The starting design is a 120-residue nanobody, modelled with all three of its binding loops (CDRs) against a DUF6894 domain-containing protein from Microvirga.

Target: MRCFFYLVNDQETILDDTGVEVADLETATVQARKAIAELRQDDEDALENWSGWRLDIVCPEGSLLHSLNLVATLH

Starting nanobody: EVQLVESGGGLVQPGGSLRLSCTTSTSSSYVYRGGWYRQAPGKQRELVASISIDGIAEYADSMKGRFTISRDNARNTVFLEMNNLTTEDTAVYYCNARLLSITSGVHEYWGQGTQVTVSS

Structure prediction before any mutation:
Amino acid sequence: MRCFFYLVNDQETILDDTGVEVADLETATVQARKAIAELRQDDEDALENWSGWRLDIVCPEGSLLHSLNLVATLH
Amino acid sequence: EVQLVESGGGLVQPGGSLRLSCTTSTSSSYVYRGGWYRQAPGKQRELVASISIDGIAEYADSMKGRFTISRDNARNTVFLEMNNLTTEDTAVYYCNARLLSITSGVHEYWGQGTQVTVSS
């Protein structure tokens, strides 16, 4: 399945025009969590810089499949 | 593929202004931190400014008040506005982008550099 990853806060949405082919939603969620976890090592101020941000996993028809809070995922 | 396209450098008189731009081309990846560094001949590369995804800027102490970093997330572009330039600002300016890729994690990219020359 193709999933789109939107980065969202109260002020803006950063769209993903390309998307990623994944086996299922669980796989997409695991990949996203793994990628976000790398921010902790590279960005020591990540909790401050990402406050209020979430990653929305969206289907090709535009429906929200799942949402990951960046700060909660970093913990 | 990731491409960084720098523009805005050149020759300027003391007291003048320049605006540097760095546009990152990417797919399913996000510039979570953008920055500008500079290197003058015979010196080490130094931070000028960096900006987080949320727009929080950091400046080297010597740049405060003269330089402004900003970003346009919709266009994946980071800007450096440089005002009241002096000959001491002459250097090659490098764009730096730190990307979060949903498929491969965190990556860092550098531009090729754009020359800024301040001379009377």

Every structure and every verdict on binding here comes from a prediction, not a measurement. Residues are numbered sequentially along each chain, not by an antibody scheme.

In CDR1, Tyr30 lies against the target's strands, while Tyr32 and Arg33 reach toward target Asp43. In CDR2, Ile53 rests on target Trp50 and Trp53. CDR3 lays Leu100 and Val106 along a target helix and sets Ile102 against target Phe5 and Leu55. Framework Asn73 adds a hydrogen bond to target Glu12. This design is the current lead at the outset, and each variant edits whichever nanobody leads at the time.

Q: Tyr30 hydrogen-bonds to the backbone of target Phe5 and touches target Leu7 and Ile14. Ser52 meets target Asn49, and Val106 lies against target Glu38, Leu39 and Asp42. What does Tyr30→Asp + Ser52→Gly + Val106→Glu do?

A: Predicted binding is much weaker, and the variant has no reliable placement on the target. Trading two largely nonpolar side chains for carboxylates near an acidic surface is a plausible cause, though no single edit can be blamed.

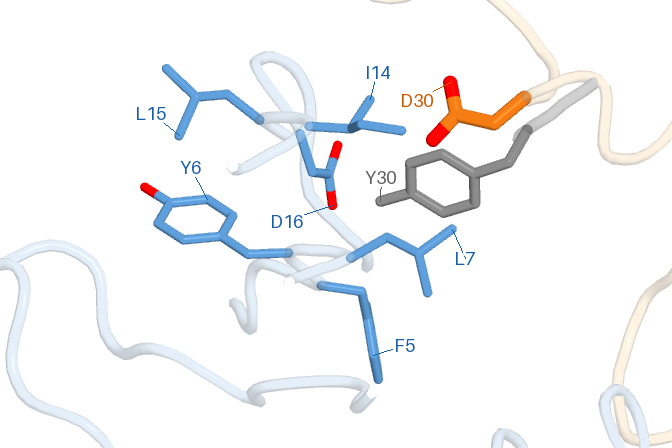
Tyr30→Asp, laid onto the earlier pose near target Phe5, Leu7 and Ile14, with the old side chain gray, the new one orange and target residues blue. Each close-up shows one of several predicted models, with close polar atoms joined by dashes; the text goes by what most predictions agree on, which may be fewer bonds.

Q: Thr103 in CDR3 touches target Val20. How does Thr103→Phe fare?

A: It is predicted to impair binding. The ring reaches target Phe5, Val20, Val22 and Gln31, and binder Arg98 gains a salt bridge to target Asp42. However, binder Ser28 loses its hydrogen bond to target Asp16, and binder Leu100 leaves target Ile36. Making room for the ring may shift the other contacts.

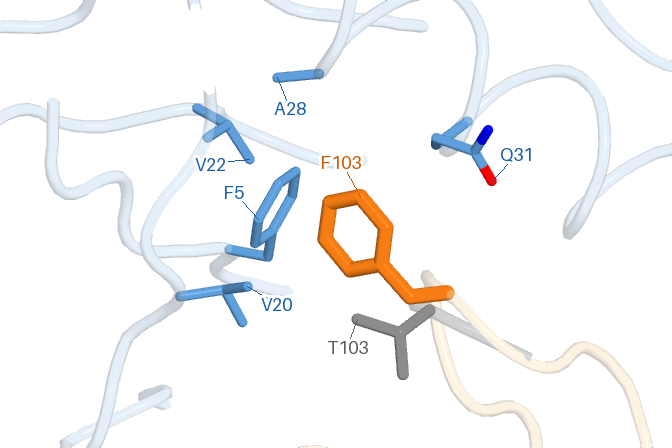
Thr103→Phe beside target Phe5, Val20, Val22 and Gln31.

Q: Ser27 touches target Thr18, Tyr30 rests on the target's strands, and Gly105 grazes target Ala35 and Glu38. What follows from Ser27→Asp + Tyr30→Arg + Gly105→Glu?

A: The modelled interface deteriorates sharply, leaving no trustworthy pose. Losing the aromatic ring may be responsible, as may placing new negative charges near target Asp16, Asp17 and Glu38.

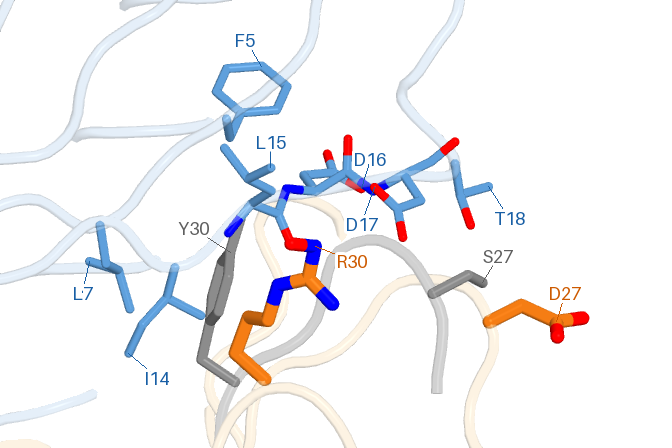
Tyr30→Arg and Ser27→Asp with target Phe5, Leu7, Ile14 and Thr18.

Q: Ile102 sits against target Phe5 and Leu55. What happens with Ile102→Gly?

A: The predicted effect is strongly negative, and no dependable binding position emerges. Glycine removes the hydrophobic side chain and makes the loop more flexible. Since this is the only edit, it suggests that Ile102 anchors CDR3.

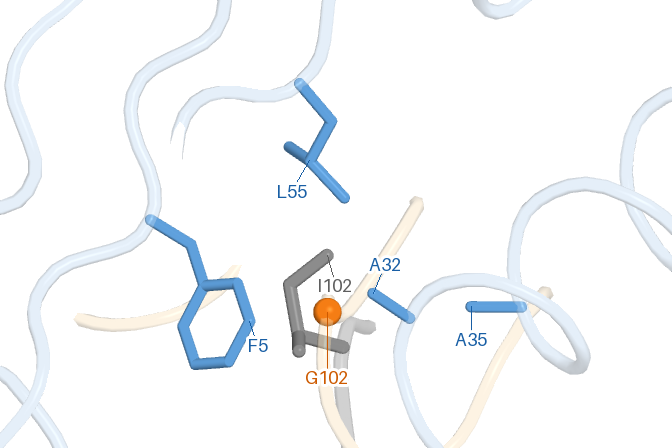
Ile102→Gly among target Phe5, Ala32, Ala35 and Leu55.

Q: At that same contact with target Phe5 and Leu55, what about Ile102→Leu?

A: This is expected to hurt, though less than glycine. Leucine keeps both partners and binder Arg98 pairs with target Asp42, but binder Leu100 loses touch with target Ile36. Leucine has the same size as isoleucine and branches one carbon further out, so shape seems to matter here.

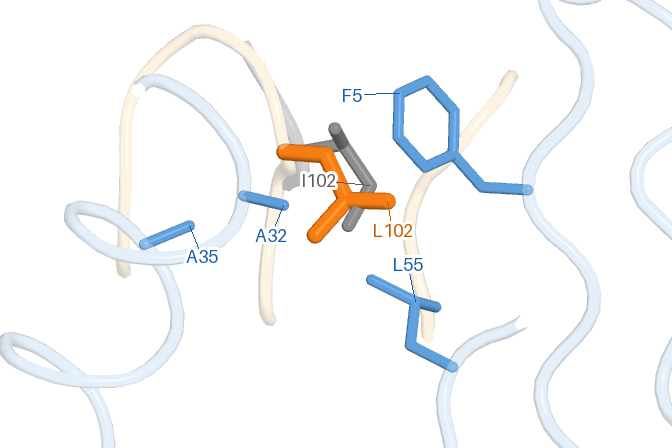
Ile102→Leu among target Phe5, Ala32, Ala35 and Leu55.

Q: Ser28 hydrogen-bonds to target Asp16 and the backbone of target Gly19, while Ser52 touches target Asn49. How does Ser28→His + Ser52→Asp compare?

A: Predicted binding is weaker. His28 keeps the bond to target Gly19 and swaps target Asp16 for Thr18, which binder Ser27 no longer touches. Asp52 still meets target Asn49. The bulkier histidine or the added charge could be the cost.

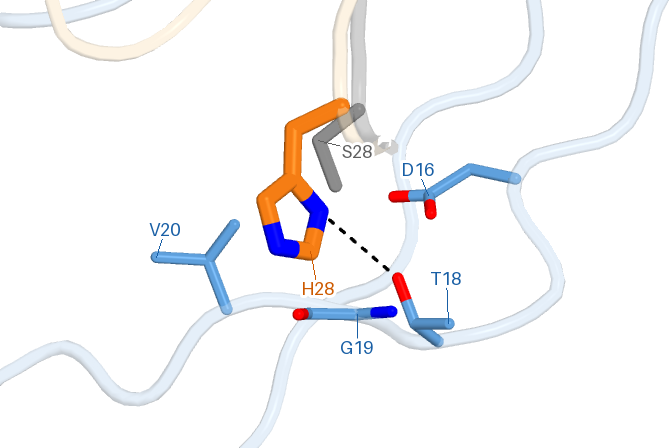
Ser28→His near target Asp16, Thr18, Gly19 and Val20.

Q: Ser28 bonds to target Asp16 and Gly19, and Asp54 to target Trp53. Tyr32 lies against target Leu39, Asp43 and Trp50 and hydrogen-bonds to target Asp42. What comes of Ser28→Gly + Tyr32→Asp + Asp54→Ser?

A: The modelled interface improves, and this variant becomes the current lead. Asp32 hydrogen-bonds to target Trp50, Ser54 bonds to target Trp53 and the Asn49 backbone, and Gly28 makes little contact. Elsewhere, binder Arg98 bonds to the backbone of target Glu38 and Leu39, and binder Ser27 to target Thr18.

These bonds may outweigh two apparent costs: Asp32 sits near the like charge of target Asp43, and binder Arg33 loses its salt bridge to that residue. The credit cannot be divided among the edits.

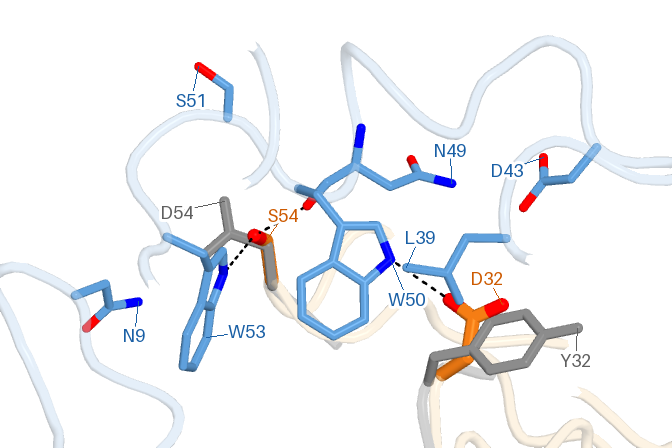
Tyr32→Asp and Asp54→Ser with target Leu39, Asp43, Asn49, Trp50 and Trp53.

Q: Ser52 still touches target Asn49, and Thr103 target Val20. What is the effect of Ser52→Asn + Thr103→Arg?

A: The pair is predicted to improve binding and joins the current lead. Asn52 adds a hydrogen bond to target Asn49, while Arg103 only brushes target Val20 and Gln31. Binder Arg33 regains its salt bridge, and binder Ile53 and Ile102 reach target Asn49 and Gln31, respectively. The amide's longer reach may help, as may extra positive charge against an acidic target.

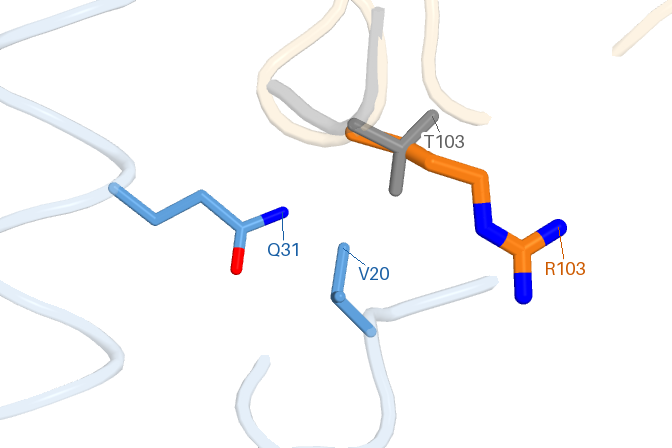
Thr103→Arg beside target Val20 and Gln31.

Q: With Tyr30 on target Phe5, Leu7 and Ile14, and Gly105 skimming target Ala35 and Glu38, how does Tyr30→Lys + Gly105→Asn turn out?

A: It is expected to hurt badly, and the nanobody cannot be placed with confidence. Flexible, charged lysine is probably a poor substitute for a flat ring, although asparagine could also crowd the target helix.

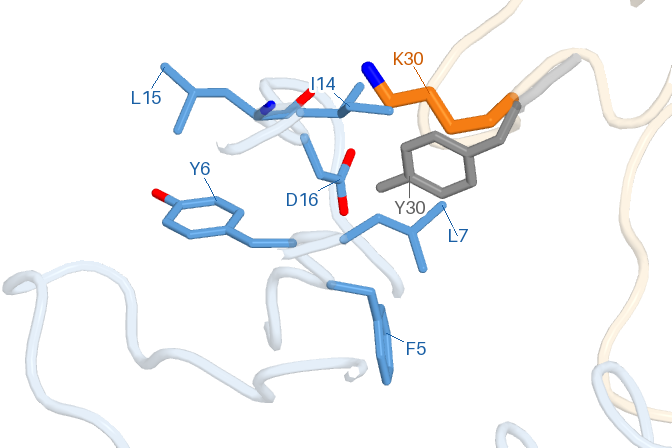
Tyr30→Lys, laid onto the earlier pose, near target Phe5, Leu7 and Ile14.

Q: Tyr30 hydrogen-bonds to the backbone of target Phe5. Asp32 bonds to target Trp50 and touches target Leu39. Where does Tyr30→Phe + Asp32→Thr leave the design?

A: Predicted binding is far weaker. Phe30 still lies on target Leu7 and Ile14, and Thr32 on target Trp50, but both hydrogen bonds vanish. Binder Arg33 also loses its salt bridge, while binder Arg98 trades its bond to target Glu38 for a salt bridge to target Asp42. Packing alone seems insufficient at one or both edited positions.

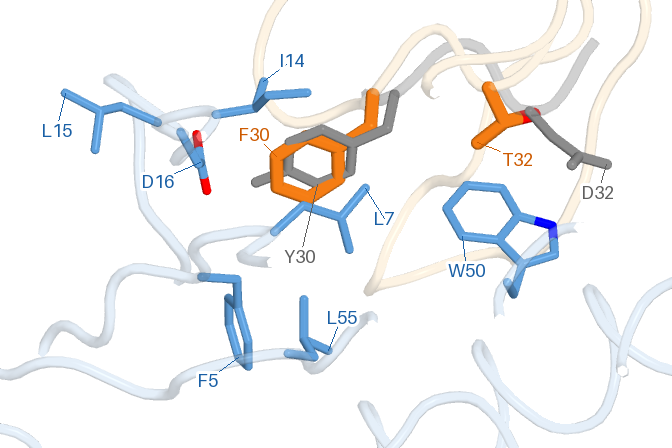
Tyr30→Phe and Asp32→Thr with target Phe5, Leu7, Ile14 and Trp50.

Q: Glu108 in CDR3 has no lasting contact with the target. What does Glu108→Asp bring?

A: The predicted effect is about neutral, so the current lead stays. Asp108 also makes no steady contact, although binder Arg103 gains a bond to the backbone of target Gly19. Keeping the same charge outside the interface probably changes little.

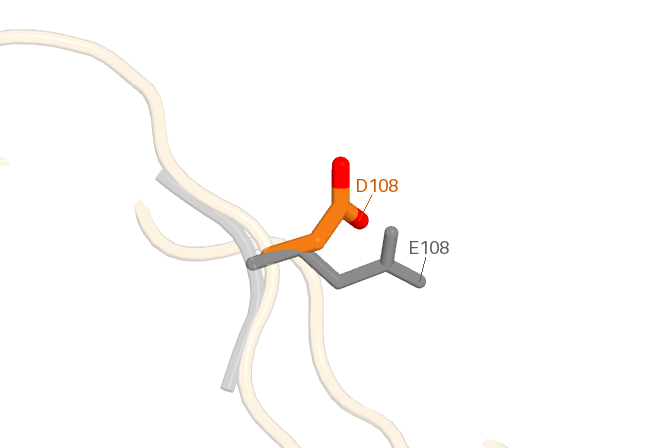
Glu108→Asp, with no target residue close enough to draw.

Q: Ile102 now nestles among target Phe5, Val20, Gln31 and Ala32, its backbone bonded to that glutamine. How does Ile102→Ala fare?

A: The modelled interface deteriorates severely, and no convincing pose remains. Alanine lacks glycine's unusual flexibility, so the two results together point to lost hydrophobic bulk as the likely problem.

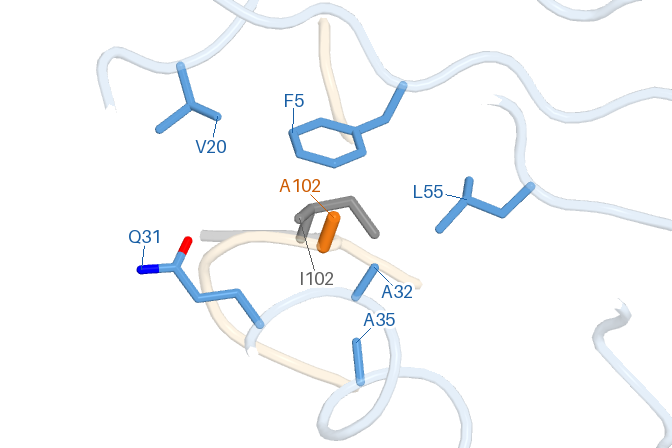
Ile102→Ala among target Phe5, Val20, Gln31, Ala32 and Leu55.

Q: Tyr30 lies on the target's strands, Leu100 presses against target Ala35 and Leu39, and Gly105 just reaches the same helix. What results from Tyr30→Arg + Leu100→Ile + Gly105→Glu?

A: The predicted effect is heavily negative, with the placement too uncertain to read contacts. The edits at 30 and 105 also appear in an earlier variant that loses its pose, so this says little about Ile100 itself.

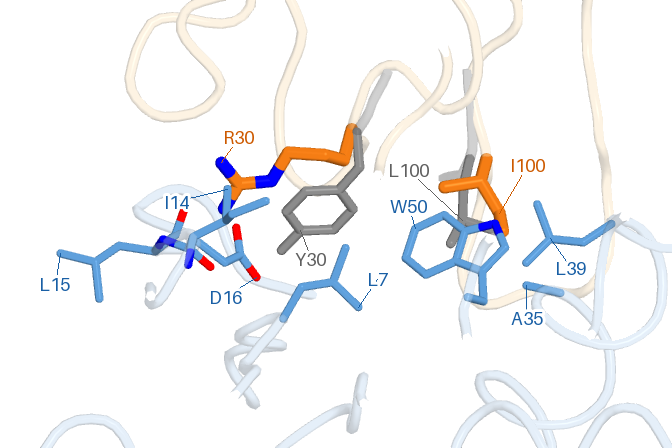
Tyr30→Arg and Leu100→Ile, laid onto the earlier pose, near target Leu7, Ile14, Ala35 and Leu39.

Q: Ile56 in CDR2 has no lasting contact with the target. What does Ile56→Ser do?

A: Predicted binding is stronger, and the edit enters the current lead. Ser56 has no steady target contact either. Binder Ser27 gains backbone-mediated hydrogen bonds with target Asp17 and Thr18, and binder Arg103 bonds to the backbone of target Gly19, while binder Ser54 loses its bond to target Asn49. Contacts at the edited position do not explain the gain, which may be indirect.

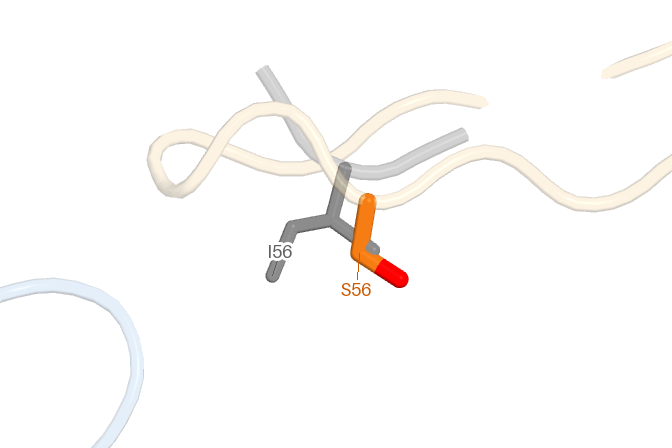
Ile56→Ser, with no target residue near enough to show.

Q: Ile53 rests on target Asn49, Trp50 and Trp53. How does Ile53→Leu compare?

A: It is predicted to impair binding greatly. Leu53 keeps both tryptophans but loses target Asn49, and binder Ser27 loses its bonds to target Asp17 and Thr18. Different branching may alter how the nanobody sits, though these modest changes only partly explain so large a drop.

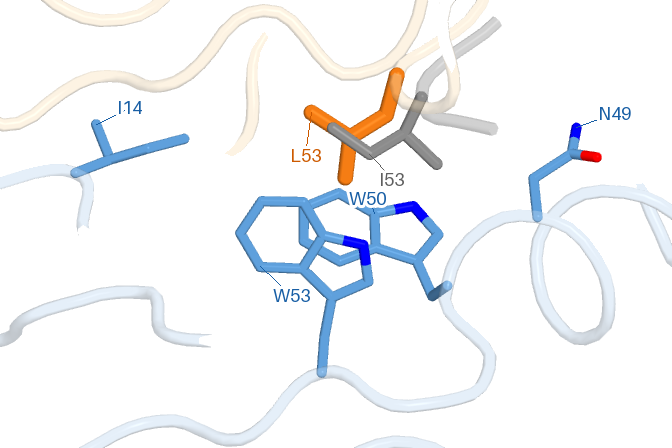
Ile53→Leu beside target Ile14, Asn49, Trp50 and Trp53.

Q: Tyr30 contacts target Phe5, Leu7 and Ile14. Val106 touches target Glu38 and Leu39, and its backbone hydrogen-bonds to that glutamate. What about Tyr30→Arg + Val106→Pro?

A: The pair is expected to hurt severely, and no reliable complex emerges. Arginine gives up the tyrosine's ring and hydroxyl, while proline restricts the loop and has no backbone NH to donate. Either could account for the result.

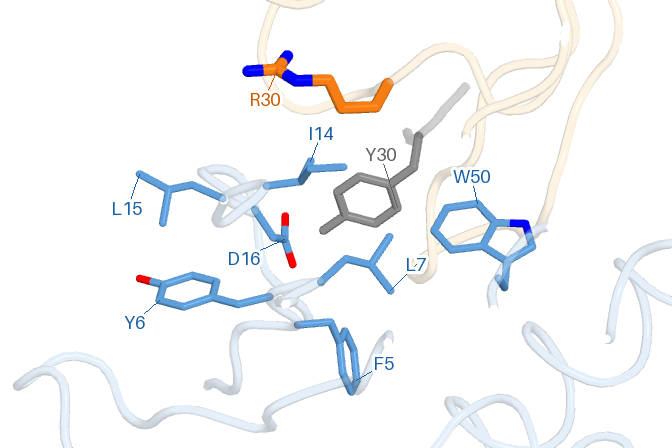
Tyr30→Arg near target Phe5, Leu7, Ile14 and Trp50.

Q: Ile53 meets target Asn49, Trp50 and Trp53, Ser54 lightly touches target Asn49, and Val106 lies on target Glu38 and Leu39. What happens with Ile53→Tyr + Ser54→Tyr + Val106→His?

A: The modelled interface deteriorates drastically, with no credible pose to inspect. The larger rings may overfill spaces suited to smaller side chains, but their effects cannot be separated.

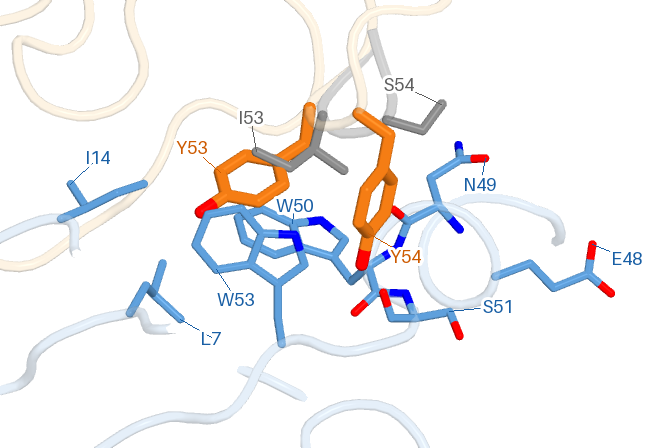
Ile53→Tyr and Ser54→Tyr, laid onto the earlier pose, near target Asn49, Trp50 and Trp53.

The best design overall carries Ser28→Gly + Tyr32→Asp + Ser52→Asn + Asp54→Ser + Ile56→Ser + Thr103→Arg. Its interface is modelled with confidence, and its predicted binding is far stronger than the starting design's.

Final nanobody: EVQLVESGGGLVQPGGSLRLSCTTSTSGSYVDRGGWYRQAPGKQRELVASINISGSAEYADSMKGRFTISRDNARNTVFLEMNNLTTEDTAVYYCNARLLSIRSGVHEYWGQGTQVTVSS

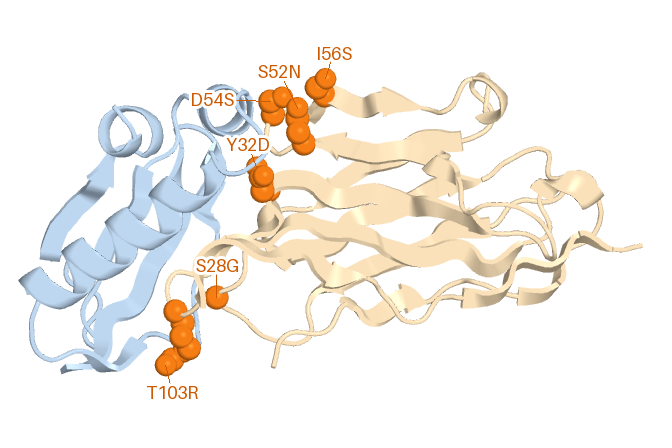
The final complex, with the target pale blue, the binder pale orange and side chains that differ from the start as orange spheres.

Against this target, the predictions favor closely fitted hydrophobic side chains surrounded by hydrogen bonds. The clearest cases are binder Ile102, against target Phe5 and Leu55, and binder Ile53, against target Trp50 and Trp53, where even leucine is expected to hurt. They also favor Tyr30, whose ring and hydroxyl suit the target's strands. Every variant replacing it has much weaker predicted binding, although each carries other edits too.

Along the target helix, the favored design keeps nonpolar Leu100 and Val106 and a small Gly105, with binder Arg98 bonding to the target backbone. Its polar contacts include binder Asp32 with target Trp50, and binder Arg33 with target Asp43. On the binder, Ser56 is favored on its own, whereas Gly28, Asp32 and Ser54 are supported only as a group, as are Asn52 and Arg103. The predictions argue against shrinking or reshaping the isoleucines and against phenylalanine at 103, and, less directly, against a charge at 30 or bulky rings at 53 and 54.